# Nanobody mutations against Ribonuclease VapC

The target is Ribonuclease VapC from Actinomycetota: MIVDASAIVAIVLDAPHSEQLAELVLDATAPKMSAATAVEVSAVLTRRLRPEDQRRVERLLDVWEVELVPFDAEQAAIACTAYRDFGRGSGHPAALNLGDCYSYALADVTGEPLLFAGDDFVHTDVTAAYPG

The starting nanobody, numbered sequentially along its chain: QVQLQESGGGLVQPGGSLRLSCAASGDFLFINTMGWYRQAPGHQRELVAVKSRTGAAKYTESVKGRFTISRDNARKMVYLQMNSLKPEDTAVYYCNALALVRRGGLMLIDDYWGQGTQVTVSS

Predicted structure:
């Protein structure tokens, strides 16, 4: 199971479906996240949380044993194609941002389902880990 | 808040057995891990055994083969079966839970501890 930044942000900020998203991560055998996505998570939450709570999020990913997968050239090529095909300005309803393409690439390379919040990825060819 | 209630400590002879129990209660969404730590006088608190929600167990080397951790997720219980007890096992044993809780509009993970139960192994 590949974990997108939107899932972690939704869990931490107690957004809609936060409990269902959390349960799926807790019960996952080998949850993975792109190392690039981990930077995105850190950046988003640094703006929203006190330093004390930021450390708790870092602990959360560690305790859940989320493997950070290096972002490599194969993933970069896939992310470039995904941004062209599904990105903002493409005209595609997914309207993926750059960060979404990191998660897309890892899901495509691994063939694993993607855990996300929101509507962007539902318009792509990724398999949803949480169908809504 | 999560509350942890331990039971089952006591005095036992070398080679004897004890079974520790711990119940979790309170305001939590999920318990990620439950486990046992111990602290002898003048020593740091050390891990004894921990068990994840998915059932994986980890033990400190000195207790492998003698201690068995088990967990009842439905009852929010963790147990430590301690066999072949040695004087070196004498310590206060603390239940620990790592729980996901709502706090201040956030969902965060945090540690919770019991009050401890004394285990004494002596002749």
């Amino acid at each position: 199971m590949i974990v997108d930044a939107s899932a972690i942000v939704a869990i931490v900020l107690d957004a809609p479906h936060s409990e269902q998203l959390a349960e799926l991560v807790l019960d996952a055998t080998a949850p993975k996240m792109s190392a690039a996505t981990a930077v995105e998570v850190s950046a988003v939450l640094t703006r929203r949380l006190r330093p004390e709570d930021q450390r708790r999020v870092e602990r959360l990913l560690d305790v859940w044993e989320v493997e950070l997968v290096p972002f490599d050239a194969e993933q970069a090529a896939i992310a470039c194609t995904a941004y062209r095909d599904f990105g903002r300005g493409s005209g595609h309803p997914a309207a993926l941002n750059l960060g979404d393409c990191y998660s897309y690439a890892l899901a495509d390379v691994t063939g694993e389902p993607l855990l996300f919040a929101g509507d962007d990825f539902v318009h792509t060819d990724v398999t949803a880990a949480y169908p809504g | 808040q999560v509350q942890l209630q331990e039971s089952g400590g006591g005095l036992v002879q070398p080679g004897g057995s004890l079974r520790l129990s711990c119940a979790a209660s309170g305001d939590f969404l999920f318990i990620n891990t439950m486990g046992w730590y111990r602290q002898a006088p003048g020593h740091q608190r050390e891990l004894v055994a921990v068990k994840s929600r998915t059932g994986a167990a980890k033990y400190t080397e000195s207790v492998k083969g003698r201690f068995t951790i088990s967990r009842d997720n439905a009852r929010k219980m963790v147990y430590l079966q301690m066999n072949s007890l040695k004087p070196e096992d004498t310590a206060v044993y603390y239940c620990n839970a790592l729980a996901l809780v709502r706090r201040g509009g956030l969902m965060l993970i945090d540690d919770y501890w019991g009050q401890g139960t004394q285990v004494t192994v002596s002749s």

All structures here are computer models, and all binding effects are predicted from them rather than measured.

## Step 1

The nanobody's L29 (CDR1) touches target E19, N32 (CDR1) touches L26 and V63 and hydrogen-bonds to W64, and R102 (CDR3) forms salt bridges with D14 and E19. What do L29V, N32L and R102Y do?

Predicted affinity falls sharply. V29 still meets E19, but L32 keeps only L26, and Y102 trades the salt bridges for a hydrogen bond and contact with D14. The lost polar pairings probably hurt.

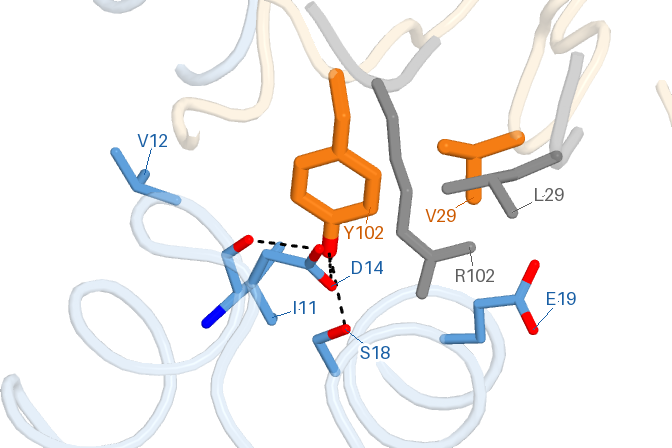
R102Y and L29V near target D14 and E19, with old side chains gray, new ones orange and target residues blue. Here and below, any dashes link polar atoms that lie close in one sampled model; the text counts only contacts that most of the models share.

## Step 2

How do F30Y, R53L and M107W fare? Nanobody F30 (CDR1) touches target E23 and L26, while R53 (CDR2) touches L26 and pairs with E23 and D27. M107 (CDR3) contacts I11 and S18 and shares a backbone hydrogen bond with V12.

The variant underperforms in silico. Y30 hydrogen-bonds to W64 and W107 to D14 and S18, while L53 keeps only L26. Tryptophan may crowd its site, since nanobody R102 lies less closely against E19.

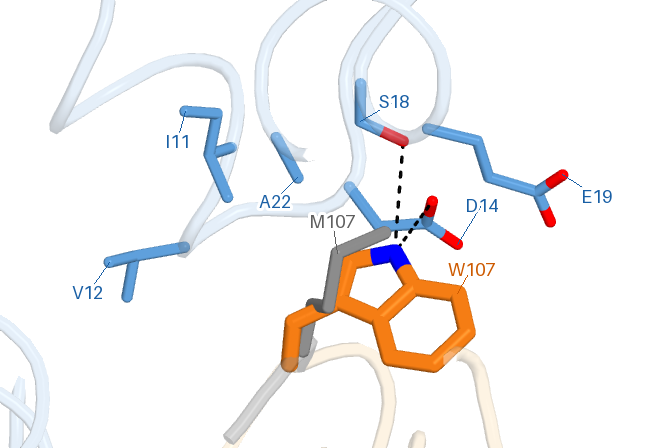
M107W beside target I11, V12, D14 and S18.

## Step 3

What if F30Y, beside target E23 and L26, comes with M107L, beside I11, V12 and S18?

The pair is predicted to be neutral, so the starting design stays. Y30 hydrogen-bonds to W64, and L107 touches I11 and D14 while keeping the V12 backbone bond. Nanobody R53 loses its E23 salt bridge, perhaps offsetting any gain.

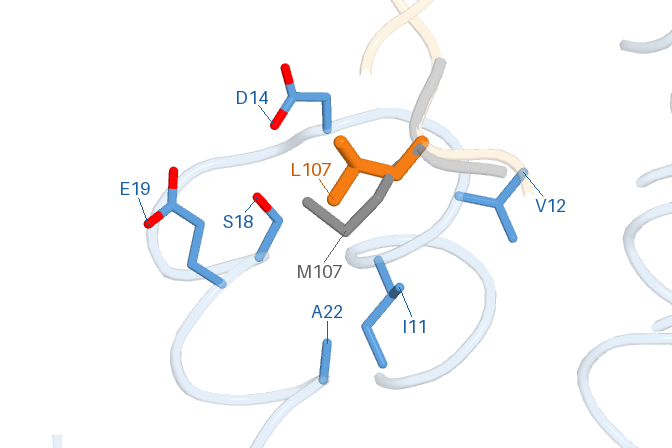
M107L beside target I11, V12 and D14.

## Step 4

Nanobody T33 (CDR1) has no consistent contact, R53 pairs with target E23 and D27, and M107 lies against I11 and S18. What follows from T33N, R53L and M107L?

The modelled interaction gets stronger, making this the best design so far. N33 grazes V63, L53 rests against L26, and L107 meets I11 and D14. Nanobody L98 and I109 gain contact with target R59 and R56, respectively. Position 53's salt bridges appear dispensable, though no single mutation can be credited.

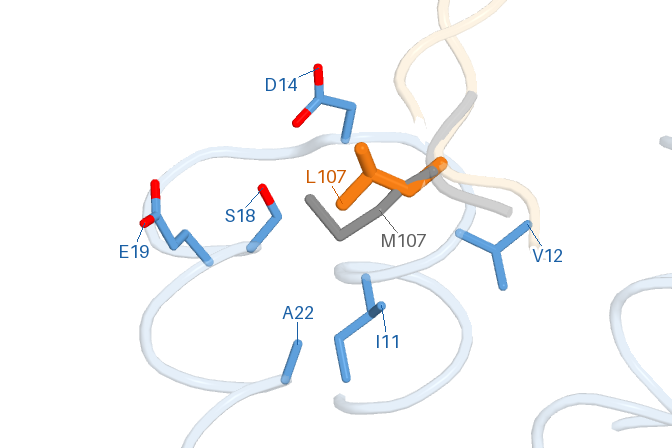
M107L with target I11, V12, D14 and S18.

## Step 5

Nanobody L29 touches target E19, and L100 (CDR3) touches L60. What happens with L29F and L100F?

Predicted affinity falls. F29 stays on E19, while F100 reaches I11 and W64 as well as L60. These added contacts do not explain the decline.

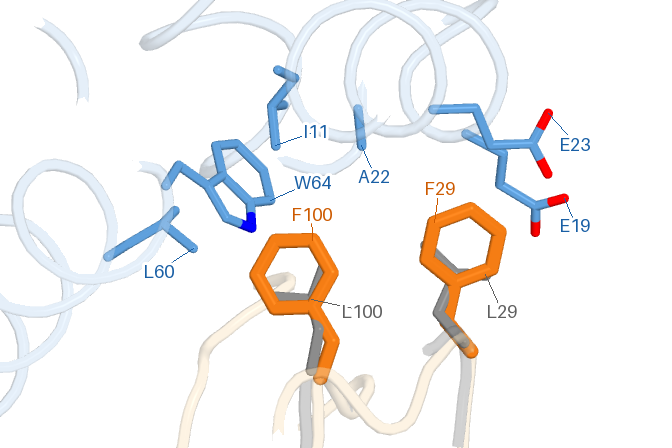
L100F and L29F among target I11, E19, L60 and W64.

## Step 6

Nanobody F30 now contacts target A22 and L26, N32 contacts V63, and T54 (CDR2) just brushes L26. What do F30Y, N32H and T54K bring?

This variant outperforms in silico and becomes the best design so far. Y30 hydrogen-bonds to W64, H32 stays against V63, and K54 lies along L26, hydrogen-bonding to the backbone of L26 and A28. Lysine's reach and tyrosine's hydroxyl plausibly add polar anchors around a hydrophobic patch.

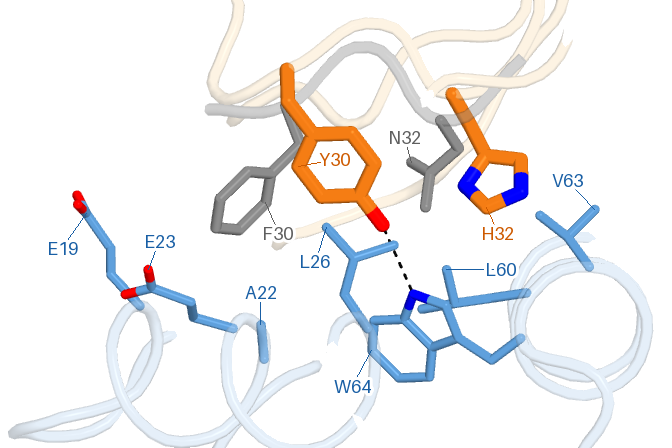
F30Y and N32H near target L26, V63 and W64.

## Step 7

What comes of Y30F, H32N and L107W? Nanobody Y30 hydrogen-bonds to target W64, H32 touches V63, and L107 contacts I11, V12 and D14.

The modelled interaction gets much weaker. F30 cannot make the W64 bond, and N32 still touches V63. W107 hydrogen-bonds to D14, but nanobody R102 loses its E19 salt bridge. As in step 2, tryptophan may disturb that neighbor.

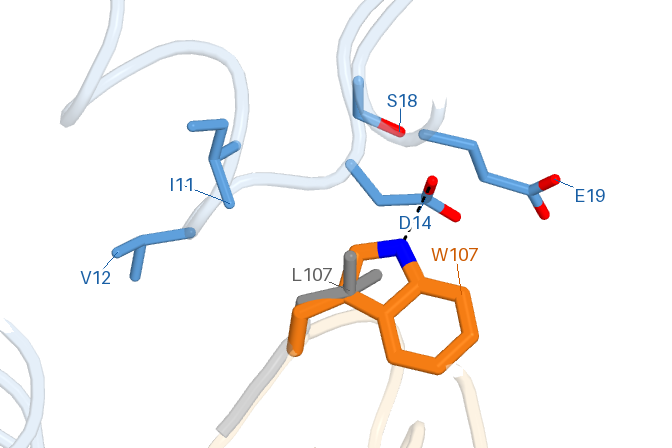
L107W beside target I11, D14 and E19.

## Step 8

In CDR3, R102 pairs with target D14 and E19, G105 skims V12, L13 and D14, and D111 pairs with R59. How do R102N, G105K and D111Y fare?

Together they are predicted to be strongly deleterious. N102 only hydrogen-bonds to D14, K105 remains peripheral, and Y111 touches R59 without a complementary charge. Losing salt bridges at both sites is the likely cost.

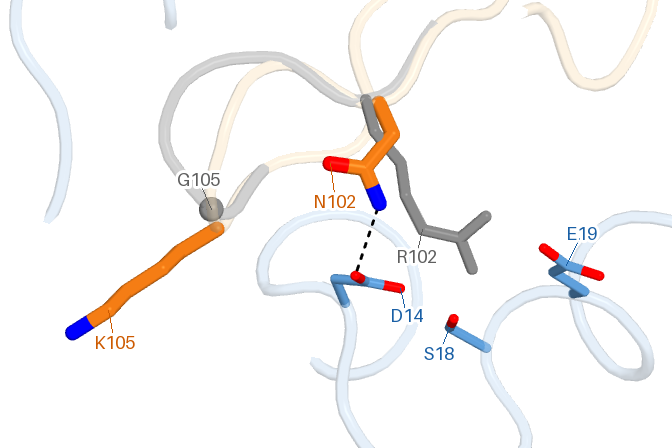
R102N and G105K near target D14, S18 and E19.

## Step 9

Nanobody L29 touches target E19, L107 touches I11 and D14, and D111 pairs with R59. Where do L29V, L107M and D111A lead?

Predicted affinity drops. V29 keeps E19, M107 loses D14, and A111 hardly reaches R59, which also loses contact with nanobody L98. The loosened hold on R59 may be responsible.

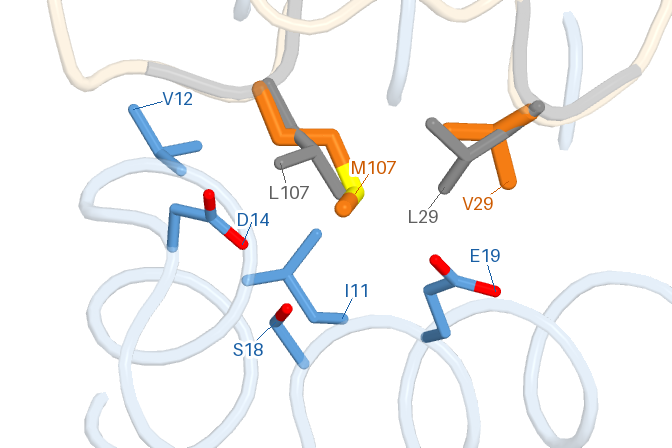
L107M and L29V near target I11, D14 and E19.

## Step 10

What about L98M, R103K and L106M, all in CDR3? L98 contacts target R59 and V63, R103 sits near the likewise positive R56, and L106 contacts L13 and L49.

The combination underperforms in silico. M98 keeps its partners, K103 retains the charge conflict, and M106 shifts to V12 and D53. Leaving the L13 and L49 patch may hurt, as may nanobody Y30 losing its W64 bond.

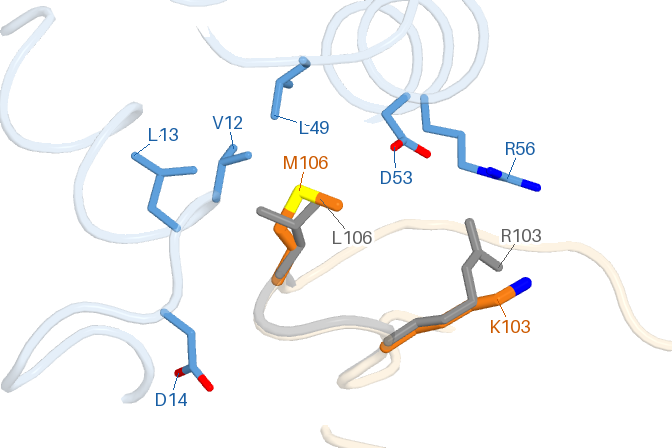
L106M and R103K near target L13, L49, D53 and R56.

## Step 11

Nanobody L98 touches target R59 and V63, I109 (CDR3) touches R59 and L60, and D111 pairs with R59. What do L98S, I109L and D111S do?

The modelled interaction gets weaker. L109 adds V63, but neither serine holds a consistent contact. They are probably too short to replace the leucine's surface and the aspartate's charge pairing.

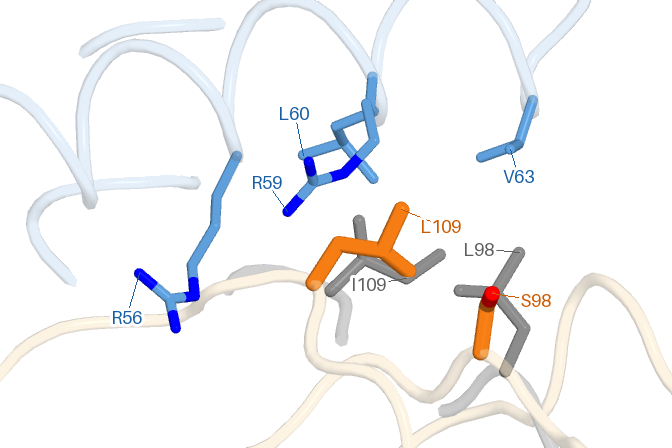
I109L and L98S near target R59, L60 and V63.

## Step 12

Nanobody L29 touches target E19, and D110 (CDR3) forms a salt bridge with R56. What is the effect of L29F and D110W?

Predicted affinity rises, and both mutations enter the best design so far. F29 spans E19 and E23, while W110 lies against R56, as aromatic rings often do with arginine. Nanobody R103's charge conflict with R56 also disappears. Because L29F also featured in step 5's decline, W110 may matter more, though neither is isolated.

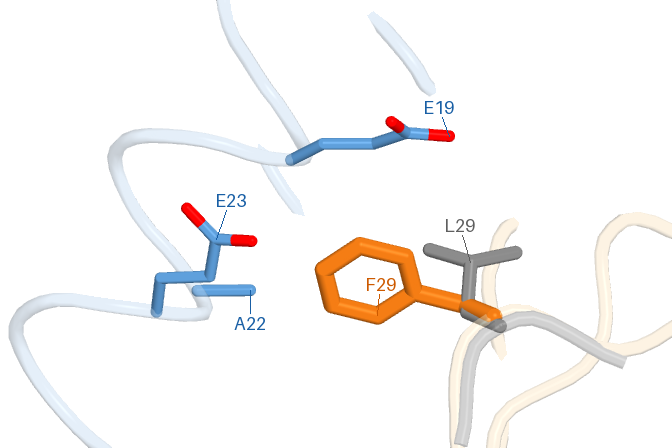
L29F beside target E19, A22 and E23.

## Step 13

In CDR2, L53 touches target L26 and A56 has no regular partner, while CDR3's I109 contacts target R56, R59 and L60. How do L53I, A56R and I109L fare?

They are predicted to be beneficial and are carried forward. I53 only grazes L26, but the nanobody's new R56 forms a salt bridge with target E65. L109 covers R59, L60 and V63, and its backbone hydrogen-bonds to target R56. The added charge pair and broader hydrophobic contact may both help.

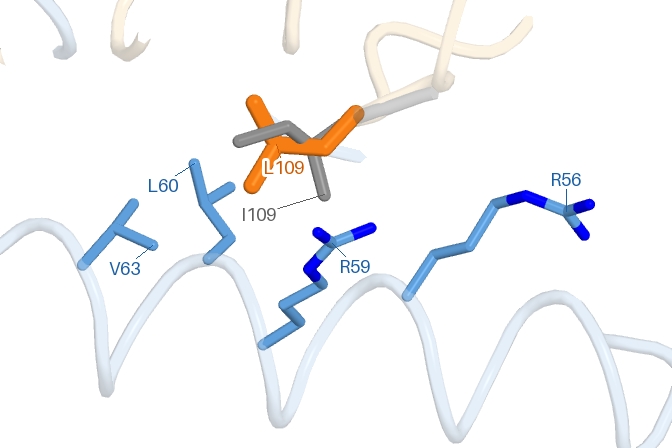
I109L among target R56, R59, L60 and V63.

## Step 14

Nanobody Y30 touches target L26 and hydrogen-bonds to W64, and L98 touches R59. What follows from Y30V and L98F?

The variant underperforms by a wide margin in silico. F98 still meets R59, but V30 scarcely reaches L26 and loses W64. Nanobody H32 and K54 also lose their bonds to the backbone of V63 and L26, respectively, suggesting that tyrosine supports its neighbors.

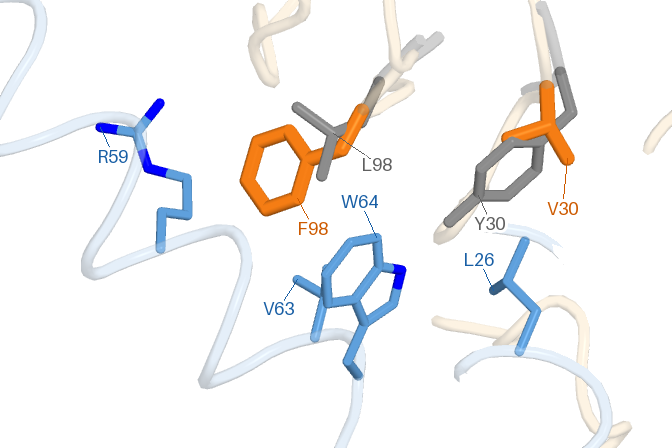
L98F and Y30V near target L26, R59, V63 and W64.

## Step 15

What happens with L100K, L107Y and L109R? These nanobody leucines contact target L60, I11, and the R59, L60 and V63 patch, respectively.

Predicted affinity falls steeply, and the variant cannot be placed reliably on the target, so its contacts are unknown. Positive charges plausibly suit this hydrophobic, arginine-bordered surface poorly.

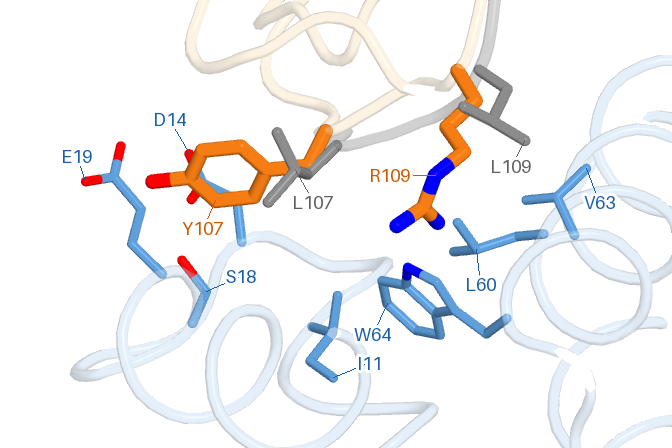
L109R and L107Y near target I11, L60 and V63, with the variant overlaid on the earlier design's pose.

## Step 16

Nanobody A57 (CDR2) makes no lasting contact, W110 rests against target R56, and D111 pairs with R59. What do A57T, W110D and D111E change?

The modelled interaction weakens. T57 finds no partner, while D110 and E111 form salt bridges with target R56 and R59. However, nanobody L109 loses its backbone bond and R103's charge conflict returns. With step 12, this suggests that tryptophan suits position 110 better than aspartate.

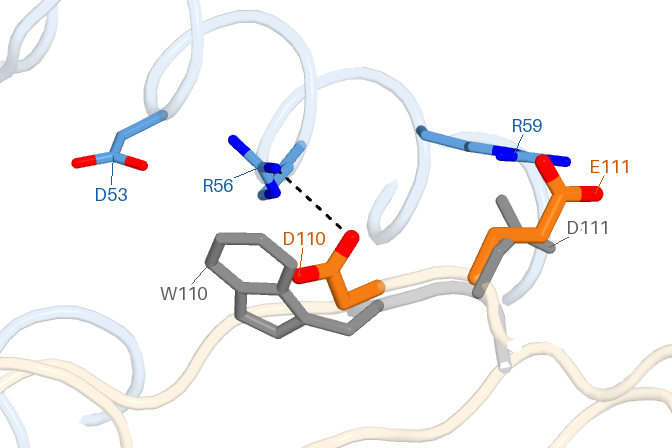
W110D and D111E near target D53, R56 and R59.

## Step 17

Nanobody Y30 hydrogen-bonds to target W64, and nanobody R56 pairs with E65. How do Y30F and R56S fare?

The pair is predicted to be highly deleterious. F30 keeps L26 but lacks the W64 bond, and S56 hardly reaches E65. Either lost polar link, or both, could account for this.

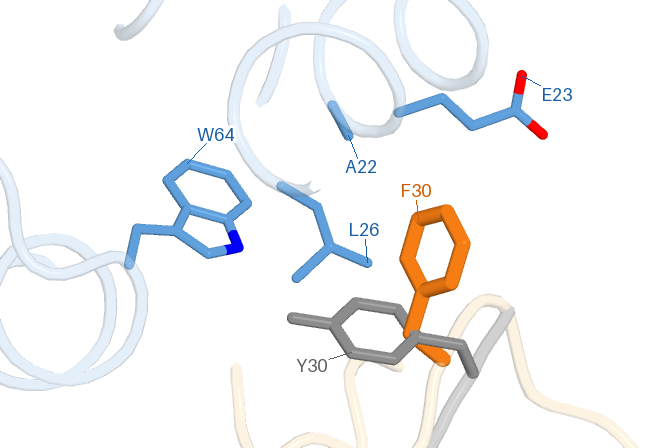
Y30F beside target L26 and W64.

## Step 18

Nanobody I53 brushes target L26, L98 touches R59, and L108 (CDR3) contacts V12, D53 and R56. What comes of I53V, L98I and L108Q?

Predicted affinity falls a long way. V53 loses contact, I98 keeps R59, and Q108 keeps its partners while hydrogen-bonding to the D53 backbone. Nanobody Y30 loses its W64 bond and L100 leaves L60, so a wider shift may outweigh the new bond.

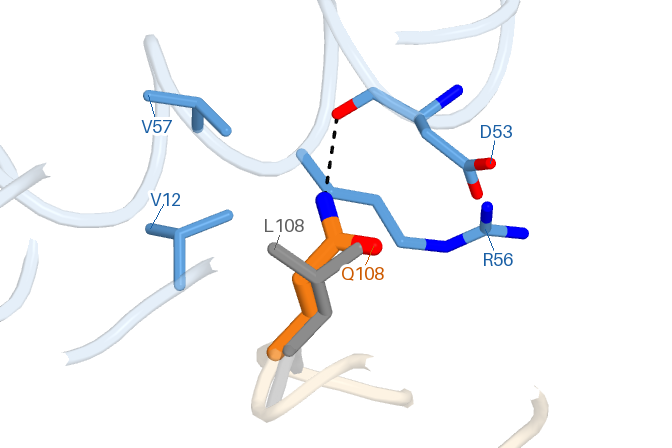
L108Q among target V12, D53, R56 and V57.

## What this target wants from a binder

The best design overall comes from step 13 and combines the mutations of steps 4, 6, 12 and 13. It far outperforms the start in silico, with a confidently modelled interface.

Its sequence is: QVQLQESGGGLVQPGGSLRLSCAASGDFFYIHNMGWYRQAPGHQRELVAVKSIKGRAKYTESVKGRFTISRDNARKMVYLQMNSLKPEDTAVYYCNALALVRRGGLLLLWDYWGQGTQVTVSS

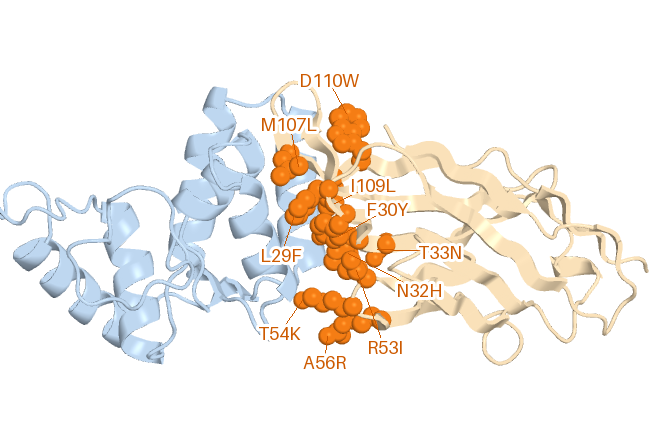
The final complex, with the target pale blue, the nanobody pale orange and side chains that differ from the start as orange spheres.

The predictions favor a leucine-rich CDR3. L98, L100 and L109 cover target R59, L60 and V63, while L106, L107 and L108 cover I11, V12, L13 and L49, with a backbone bond from 107 to V12. Around them, the favored side chains are arginine at 102 for target D14 and E19, an acid at 111 for R59, and tryptophan at 110 against R56.

In CDR1 and CDR2, the predictions favor F29 against target E19 and E23, Y30 for L26 and W64, H32 against V63, K54 for the L26 and A28 backbone, and arginine at 56 for E65.

They disfavor variants that remove the charge at 56, 102 or 111, replace Y30 in the later designs, put large aromatics at 107, or swap CDR3 leucines for polar or charged residues. Because the mutations always come in groups, each single-position preference remains an inference.